# Designing a Minibinder Against a Tail Assembly Chaperone

A phenylalanine stands out on one helix of the target, a tail assembly chaperone. The site around it also includes acidic residues, an extended loop and a helix rich in leucine and alanine.

Target sequence: MATTVYTTEEIQLQDDSKVTLRPLTIKGLRKFMTVMEGFAKAENDEEGFEVLLTAAALCVSKQRPDFYDAEAGKATEAFEDAADMPTIYKILDVCGGVKLNDPNLLAMAAEALGKN

The binder is a 65-residue protein with three helices.

Starting sequence: HLSKLQINKGAVAVSEFVKENAGKPMSEKEFKRLLRKRVEATFKEDNLGEAGFQEFVRWLEQYRQ

The two are predicted to dock like this:
């Protein structure tokens, strides 16, 4: 009877494949959060981008094991070939609850923090 | 002048604050105060201080409606 209440989304990647996005399990979220902690250690834009890329690939890795190299802890070239920035943002949002490029959220922040 | 990394750290702080406080009863004034405090703390941790925070607020203006 119990149904997990969550939003699922299907997206199409640049290689024409499709992935289904849903919130991570608690186990997956712990791994995701560990990867996202890398922002604190990132020292430049490329290291920061690598964190986002890795976190996104991890989120879809059960569905697409070819997108994530668990031994290296990194996204694969296959994921880099299939994903674009809007895809990465969507994966982080739906799977991990992290909104980096949400214009409504950013507009709200502008109103709340800026001058009237 | 902020890097893309620093902008993204600010955006994460906003996103996390909203998620952490969803459903909590608080006034609009209190919400704004706490959001400001949360985002300011992010730039303090990055050793950018008030100047970094103000640059982030300036960057946010492009999204203002």
């Amino acid at each position: 009877m119990a149904t997990t209440v969550y939003t699922t989304e299907e997206i199409q990647l640049q290689d024409d494949s499709k992935v289904t996005l849903r919130p991570l399990t608690i186990k997956g979220l712990r791994k995701f959060m560990t990867v996202m902690e890398g922002f604190a250690k990132a020292e430049n834009d490329e290291e920061g981008f690598e964190v986002l890329l890795t976190a996104a690939a991890l989120c879809v890795s059960k569905q697409r094991p070819d997108f994530y190299d668990a031994e290296a802890g990194k996204a694969t070239e296959a994921f880099e070939d299939a994903a674009d920035m809007p895809t990465i943002y969507k994966i982080l949002d739906v799977c991990g609850g992290v909104k980096l490029n949400d214009p409504n959220l950013l507009a709200m922040a502008a109103e709340a923090l800026g001058k009237n | 002048h902020l890097s893309k990394l620093q902008i993204n750290k600010g955006a994460v702080a906003v996103s996390e604050f909203v998620k952490e406080n969803a459903g909590k009863p608080m006034s609009e004034k209190e919400f704004k105060r706490l959001l400001r405090k949360r985002v300011e703390a992010t730039f303090k941790e990055d050793n950018l201080g008030e100047a970094g925070f103000q640059e982030f607020v300036r960057w946010l203006e492009q999204y203002r409606q």

All structures and shifts in binding described here are computational predictions, not experimental observations. Each design makes one change to the best binder so far, called the parent, and is compared with it.

## Design 1: Leu5Phe

Leu5Phe, in the binder's first helix, ranks worse than the parent. Leucine rests against target Phe39, Ala42 and Asn44 and makes a backbone hydrogen bond to Asp45. Phenylalanine also reaches target Gly48, but the hydrogen bond disappears, as does the contact between binder Phe53 and target Leu113. The ring may shift how the binder sits. Leu5 stays.

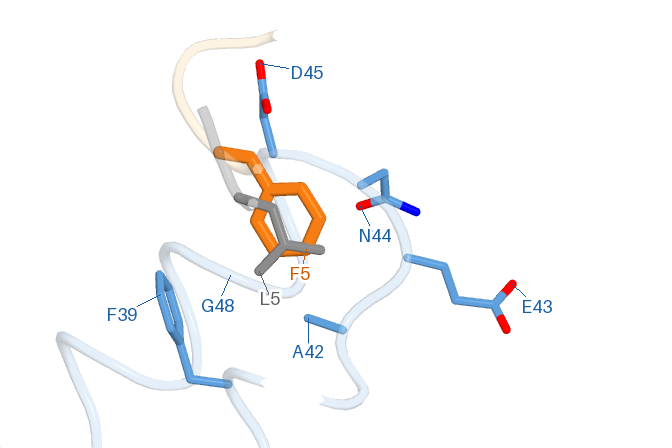
Leu5Phe near target Phe39, Ala42, Asn44 and Asp45, with the old side chain gray, the new one orange and target residues blue. The close-ups each come from a single predicted structure, whose polar contacts are dashed; the discussion ignores those that don't recur across predictions.

## Design 2: Ser15Gln

Ser15Gln, farther along the first helix, brings a large predicted loss. Serine hydrogen-bonds to the backbone of target Lys99. Glutamine lies against target Val98, Lys99 and Leu105 without that bond, and binder Ala11 and Val12 lose touch with target Leu100. The added surface apparently cannot replace a well-placed hydroxyl, so the parent is retained.

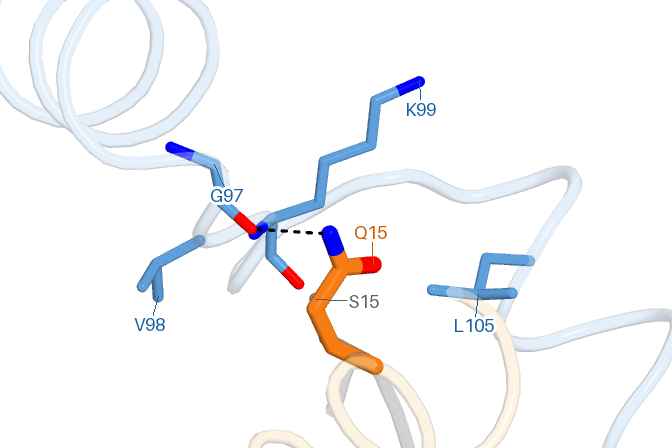
Ser15Gln beside target Val98, Lys99 and Leu105.

## Design 3: Ala11Ile

With Ala11Ile in the first helix, the design is predicted to bind more tightly. Alanine meets only target Leu100, whereas isoleucine spans Leu100 and Leu106. Nearby, binder Asn8 replaces Val12 against target Leu100, and binder Tyr63 loses target Pro103 and Ala107. Burying a larger nonpolar group between two leucines probably outweighs those losses. This design becomes the parent.

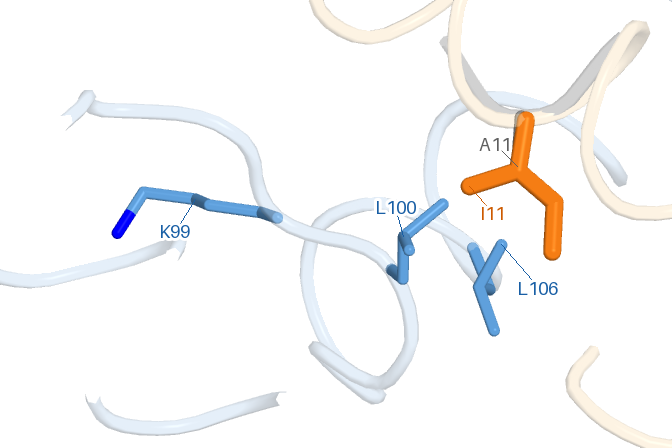
Ala11Ile beside target Leu100 and Leu106.

## Design 4: Ile11Val

Ile11Val ranks about the same as the new parent. Valine is one carbon smaller but still reaches target Leu100 and Leu106, suggesting that either branched side chain can bridge them. Ile11 is kept.

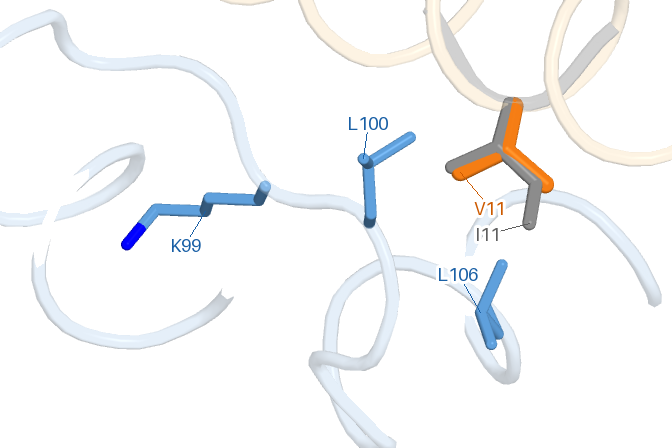
Ile11Val with target Leu100 and Leu106.

## Design 5: Ser15Ala

By the model, Ser15Ala makes the design much less likely to bind. Alanine has no hydroxyl to offer the backbone of target Lys99, and it only grazes that residue and Leu105. A smaller and a larger replacement have now both lost this hydrogen bond and ranked far worse, which points to the bond more than to size alone. Serine remains.

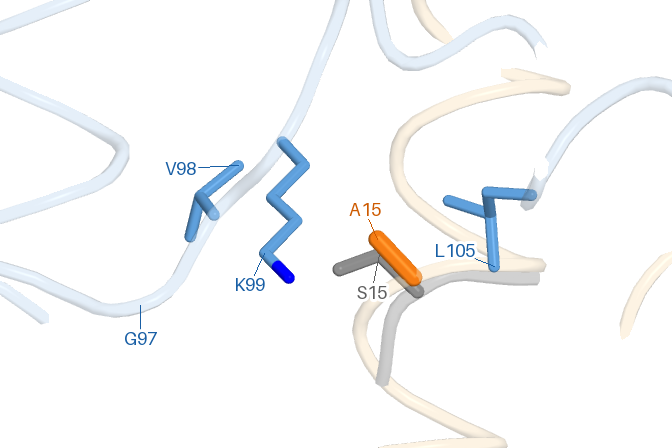
Ser15Ala near target Lys99 and Leu105.

## Design 6: Lys4Tyr

Lys4Tyr, at the start of the first helix, ranks far worse. Lysine only brushes target Asp45, and tyrosine makes similarly faint contact with Asp45, Leu52, Met85 and Tyr89. Binder Asn8 also loses target Leu100. These contacts do not explain so large an effect, although removing a positive charge near an aspartate may contribute. The change is dropped.

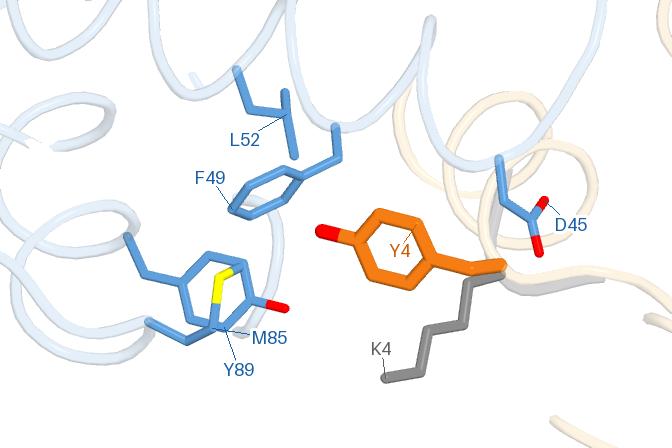
Lys4Tyr with target Asp45, Leu52, Met85 and Tyr89.

## Design 7: Gln65Asn

At the binder's C-terminus, Gln65Asn is predicted to be harmless but no improvement. Glutamine has no stable partner in the parent, and asparagine just skims target Ala107. A loosely engaged chain end plausibly accepts either amide. The parent is unchanged.

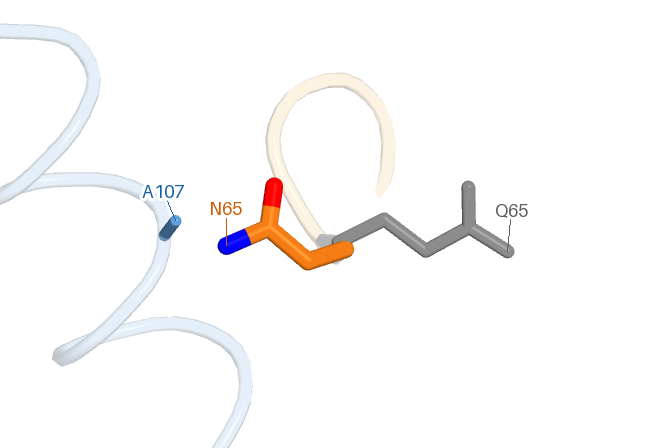
Gln65Asn near target Ala107.

## Design 8: Tyr63Glu

Tyr63Glu, in the third helix, gives a predicted loss. The tyrosine ring lies against target Leu106, while glutamate finds no lasting contact. A charged carboxylate is probably a poor substitute for a ring beside this nonpolar residue, and Tyr63 stays.

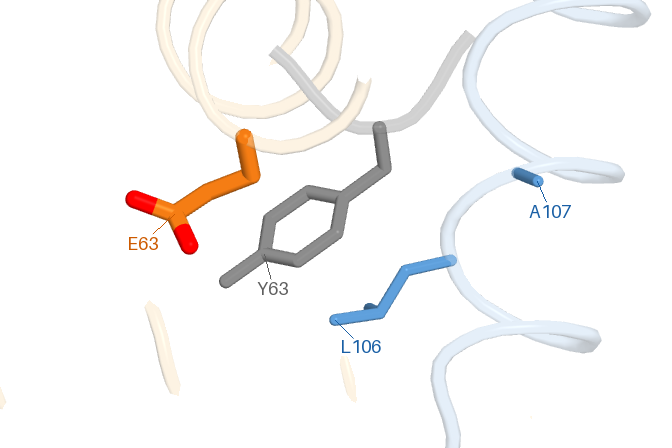
Tyr63Glu beside target Leu106 and Ala107.

## Design 9: Tyr63Gln

The Tyr63Gln design is predicted to bind more weakly than the parent. Glutamine also gives up target Leu106, and binder Lys9 and Arg64 lose hydrogen bonds to the backbones of target Phe39 and Ala110, respectively. Because glutamine is neutral, lost packing seems a better explanation than charge for both results at this position. The change is set aside.

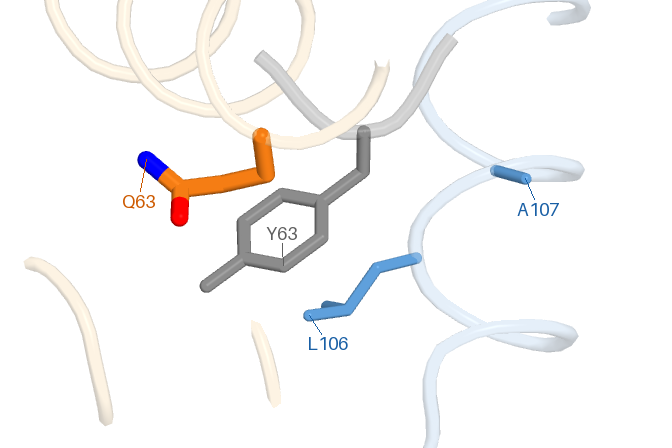
Tyr63Gln with target Leu106 and Ala107.

## Design 10: Tyr63Phe

Tyr63Phe leaves predicted binding essentially unchanged. Phenylalanine covers target Leu106 as tyrosine does. Taken with the two polar replacements, this suggests that the ring matters and its hydroxyl is dispensable. The parent keeps tyrosine.

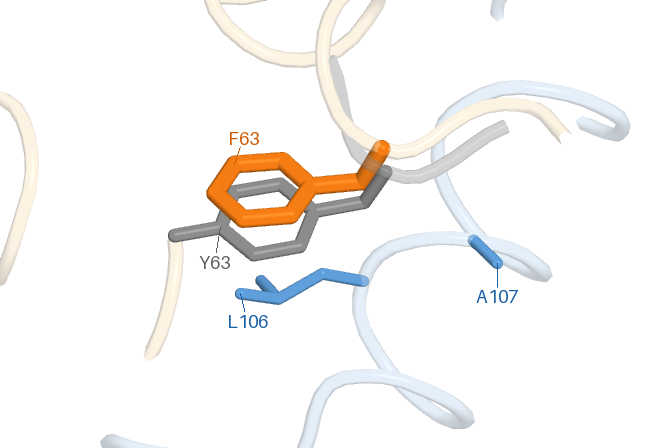
Tyr63Phe near target Leu106 and Ala107.

## Design 11: Leu60Phe

Leu60Phe, in the third helix, is predicted to be very harmful. Leucine fits against target Leu106, Ala109 and Ala110. With phenylalanine, the model cannot place the binder reliably, so there are no new contacts to interpret. One possibility is that the small alanines bring the helices too close to admit a rigid ring. Leu60 is retained.

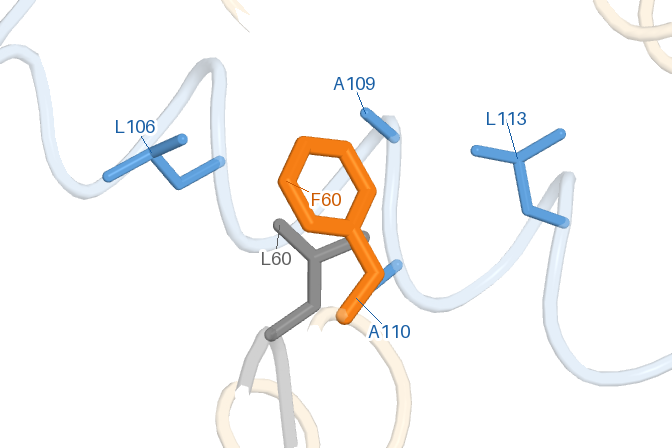
Leu60Phe with target Leu106, Ala109, Ala110 and Leu113.

## Design 12: Arg64Pro

Just beyond the third helix, Arg64Pro ranks worse. Arginine leans on target Ala110 and Glu111, forms a salt bridge with Glu111, and hydrogen-bonds to the backbones of Ala110 and Lys115. Proline, with neither a charge nor a hydrogen-bond donor, keeps none of this. A new contact between binder Gln65 and target Ala107 apparently cannot compensate, and Arg64 stays.

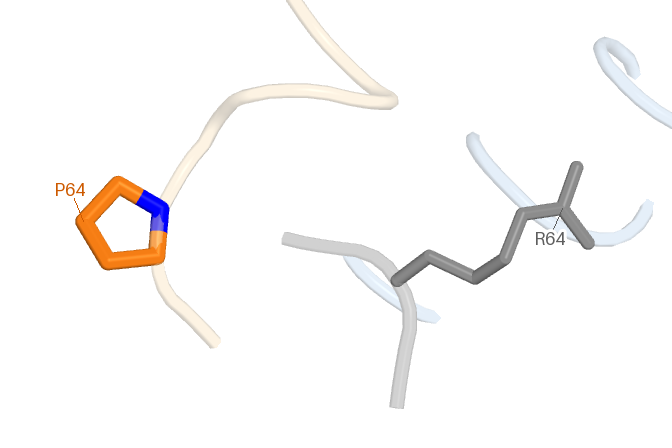
Arg64Pro, with the old binder overlaid on the new pose and no target residue near enough to draw.

## Design 13: Trp59Val

A predicted loss follows from Trp59Val in the third helix. The broad tryptophan ring reaches target Leu106, but valine makes no persistent contact with the target. Nonpolar character alone seems insufficient when the side chain is too short to cross the gap. Tryptophan is kept.

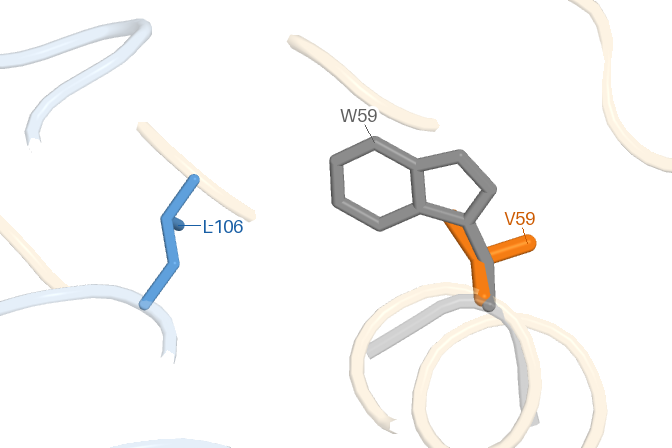
Trp59Val beside target Leu106.

## Design 14: Ser3Asn

Ser3Asn, in the loop before the first helix, makes binding less likely by the model. Serine hydrogen-bonds to target Asp45, whereas asparagine merely rests against it. Both side chains are polar, but the longer amide presumably lacks the geometry for this bond. The parent stands.

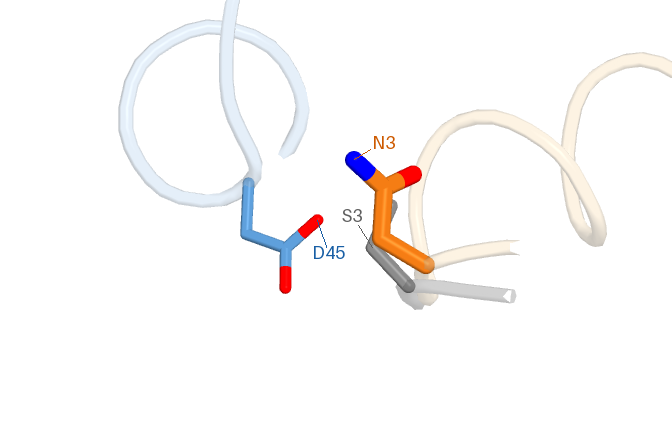
Ser3Asn near target Asp45.

## Design 15: Val12Leu

Val12Leu, in the first helix, yields a predicted gain. In the parent, valine contacts only target Phe39, while leucine adds Met36 and Val98. Binder Asn8 moves from target Leu100 to Phe39, and binder Leu5 and Ser15 gain packing against target Glu43 and Lys99, respectively. The longer side chain probably fills the nonpolar patch around Phe39 more completely. This design, carrying Ile11 and Leu12, becomes the parent.

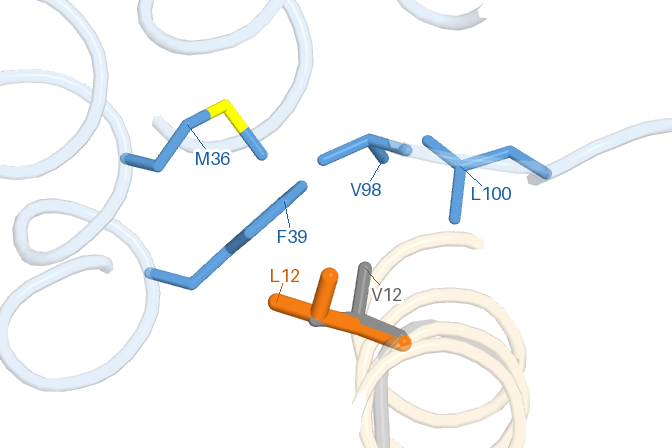
Val12Leu with target Met36, Phe39, Val98 and Leu100.

## Design 16: Asn8Gln

One helical turn away, Asn8Gln ranks better than the parent. Glutamine preserves asparagine's contact with target Phe39 and adds a hydrogen bond to target Tyr89, although binder Leu60 loses target Leu106. The extra methylene likely brings the amide within reach of the tyrosine. The change is carried forward.

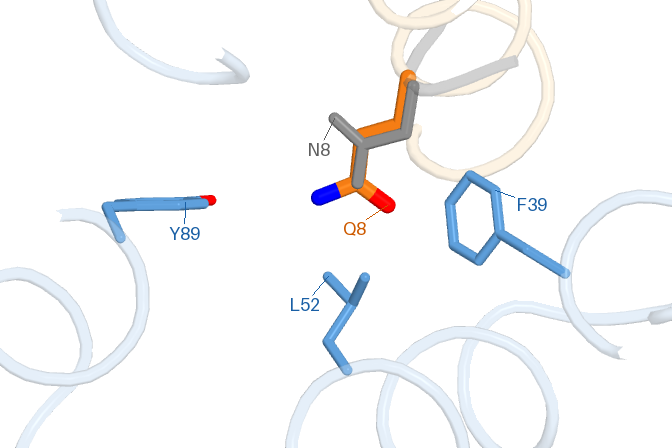
Asn8Gln beside target Phe39, Leu52 and Tyr89.

## The best design

Design 16 is the best overall. It combines Asn8Gln, Ala11Ile and Val12Leu, all in the first helix, and ranks far better than the starting binder, with a confidently predicted interface.

Final sequence: HLSKLQIQKGILAVSEFVKENAGKPMSEKEFKRLLRKRVEATFKEDNLGEAGFQEFVRWLEQYRQ

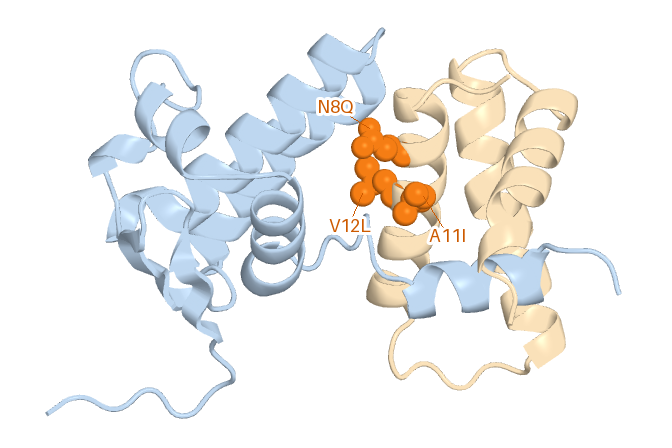
The whole final complex, with the target pale blue, the binder pale orange and the side chains that differ from the start shown as orange spheres.

## What this target wants from a binder

Along the binder's first helix, the predictions favor aliphatic side chains that touch several nonpolar partners at once. Isoleucine or valine at position 11 bridges target Leu100 and Leu106, leucine at 12 fills the patch around target Met36, Phe39 and Val98, and leucine at 5 lies against Phe39 and the adjoining loop.

The favored polar contacts appear to depend on side-chain length. They pair binder Ser3 with target Asp45, binder Gln8 with target Tyr89 and, especially, binder Ser15 with the backbone of target Lys99. Lysine is strongly preferred to tyrosine at binder position 4, for uncertain reasons.

Against the target's leucine- and alanine-rich helix, the model favors tryptophan at binder position 59, leucine at 60, tyrosine or phenylalanine at 63, and arginine at 64 to meet target Glu111. Position 65 accepts either glutamine or asparagine.

The predictions argue against replacing binder Leu5 or Leu60 with phenylalanine, trading the rings at 59 and 63 for short or polar side chains, and giving up the hydrogen bonds of Ser3, Ser15 or Arg64.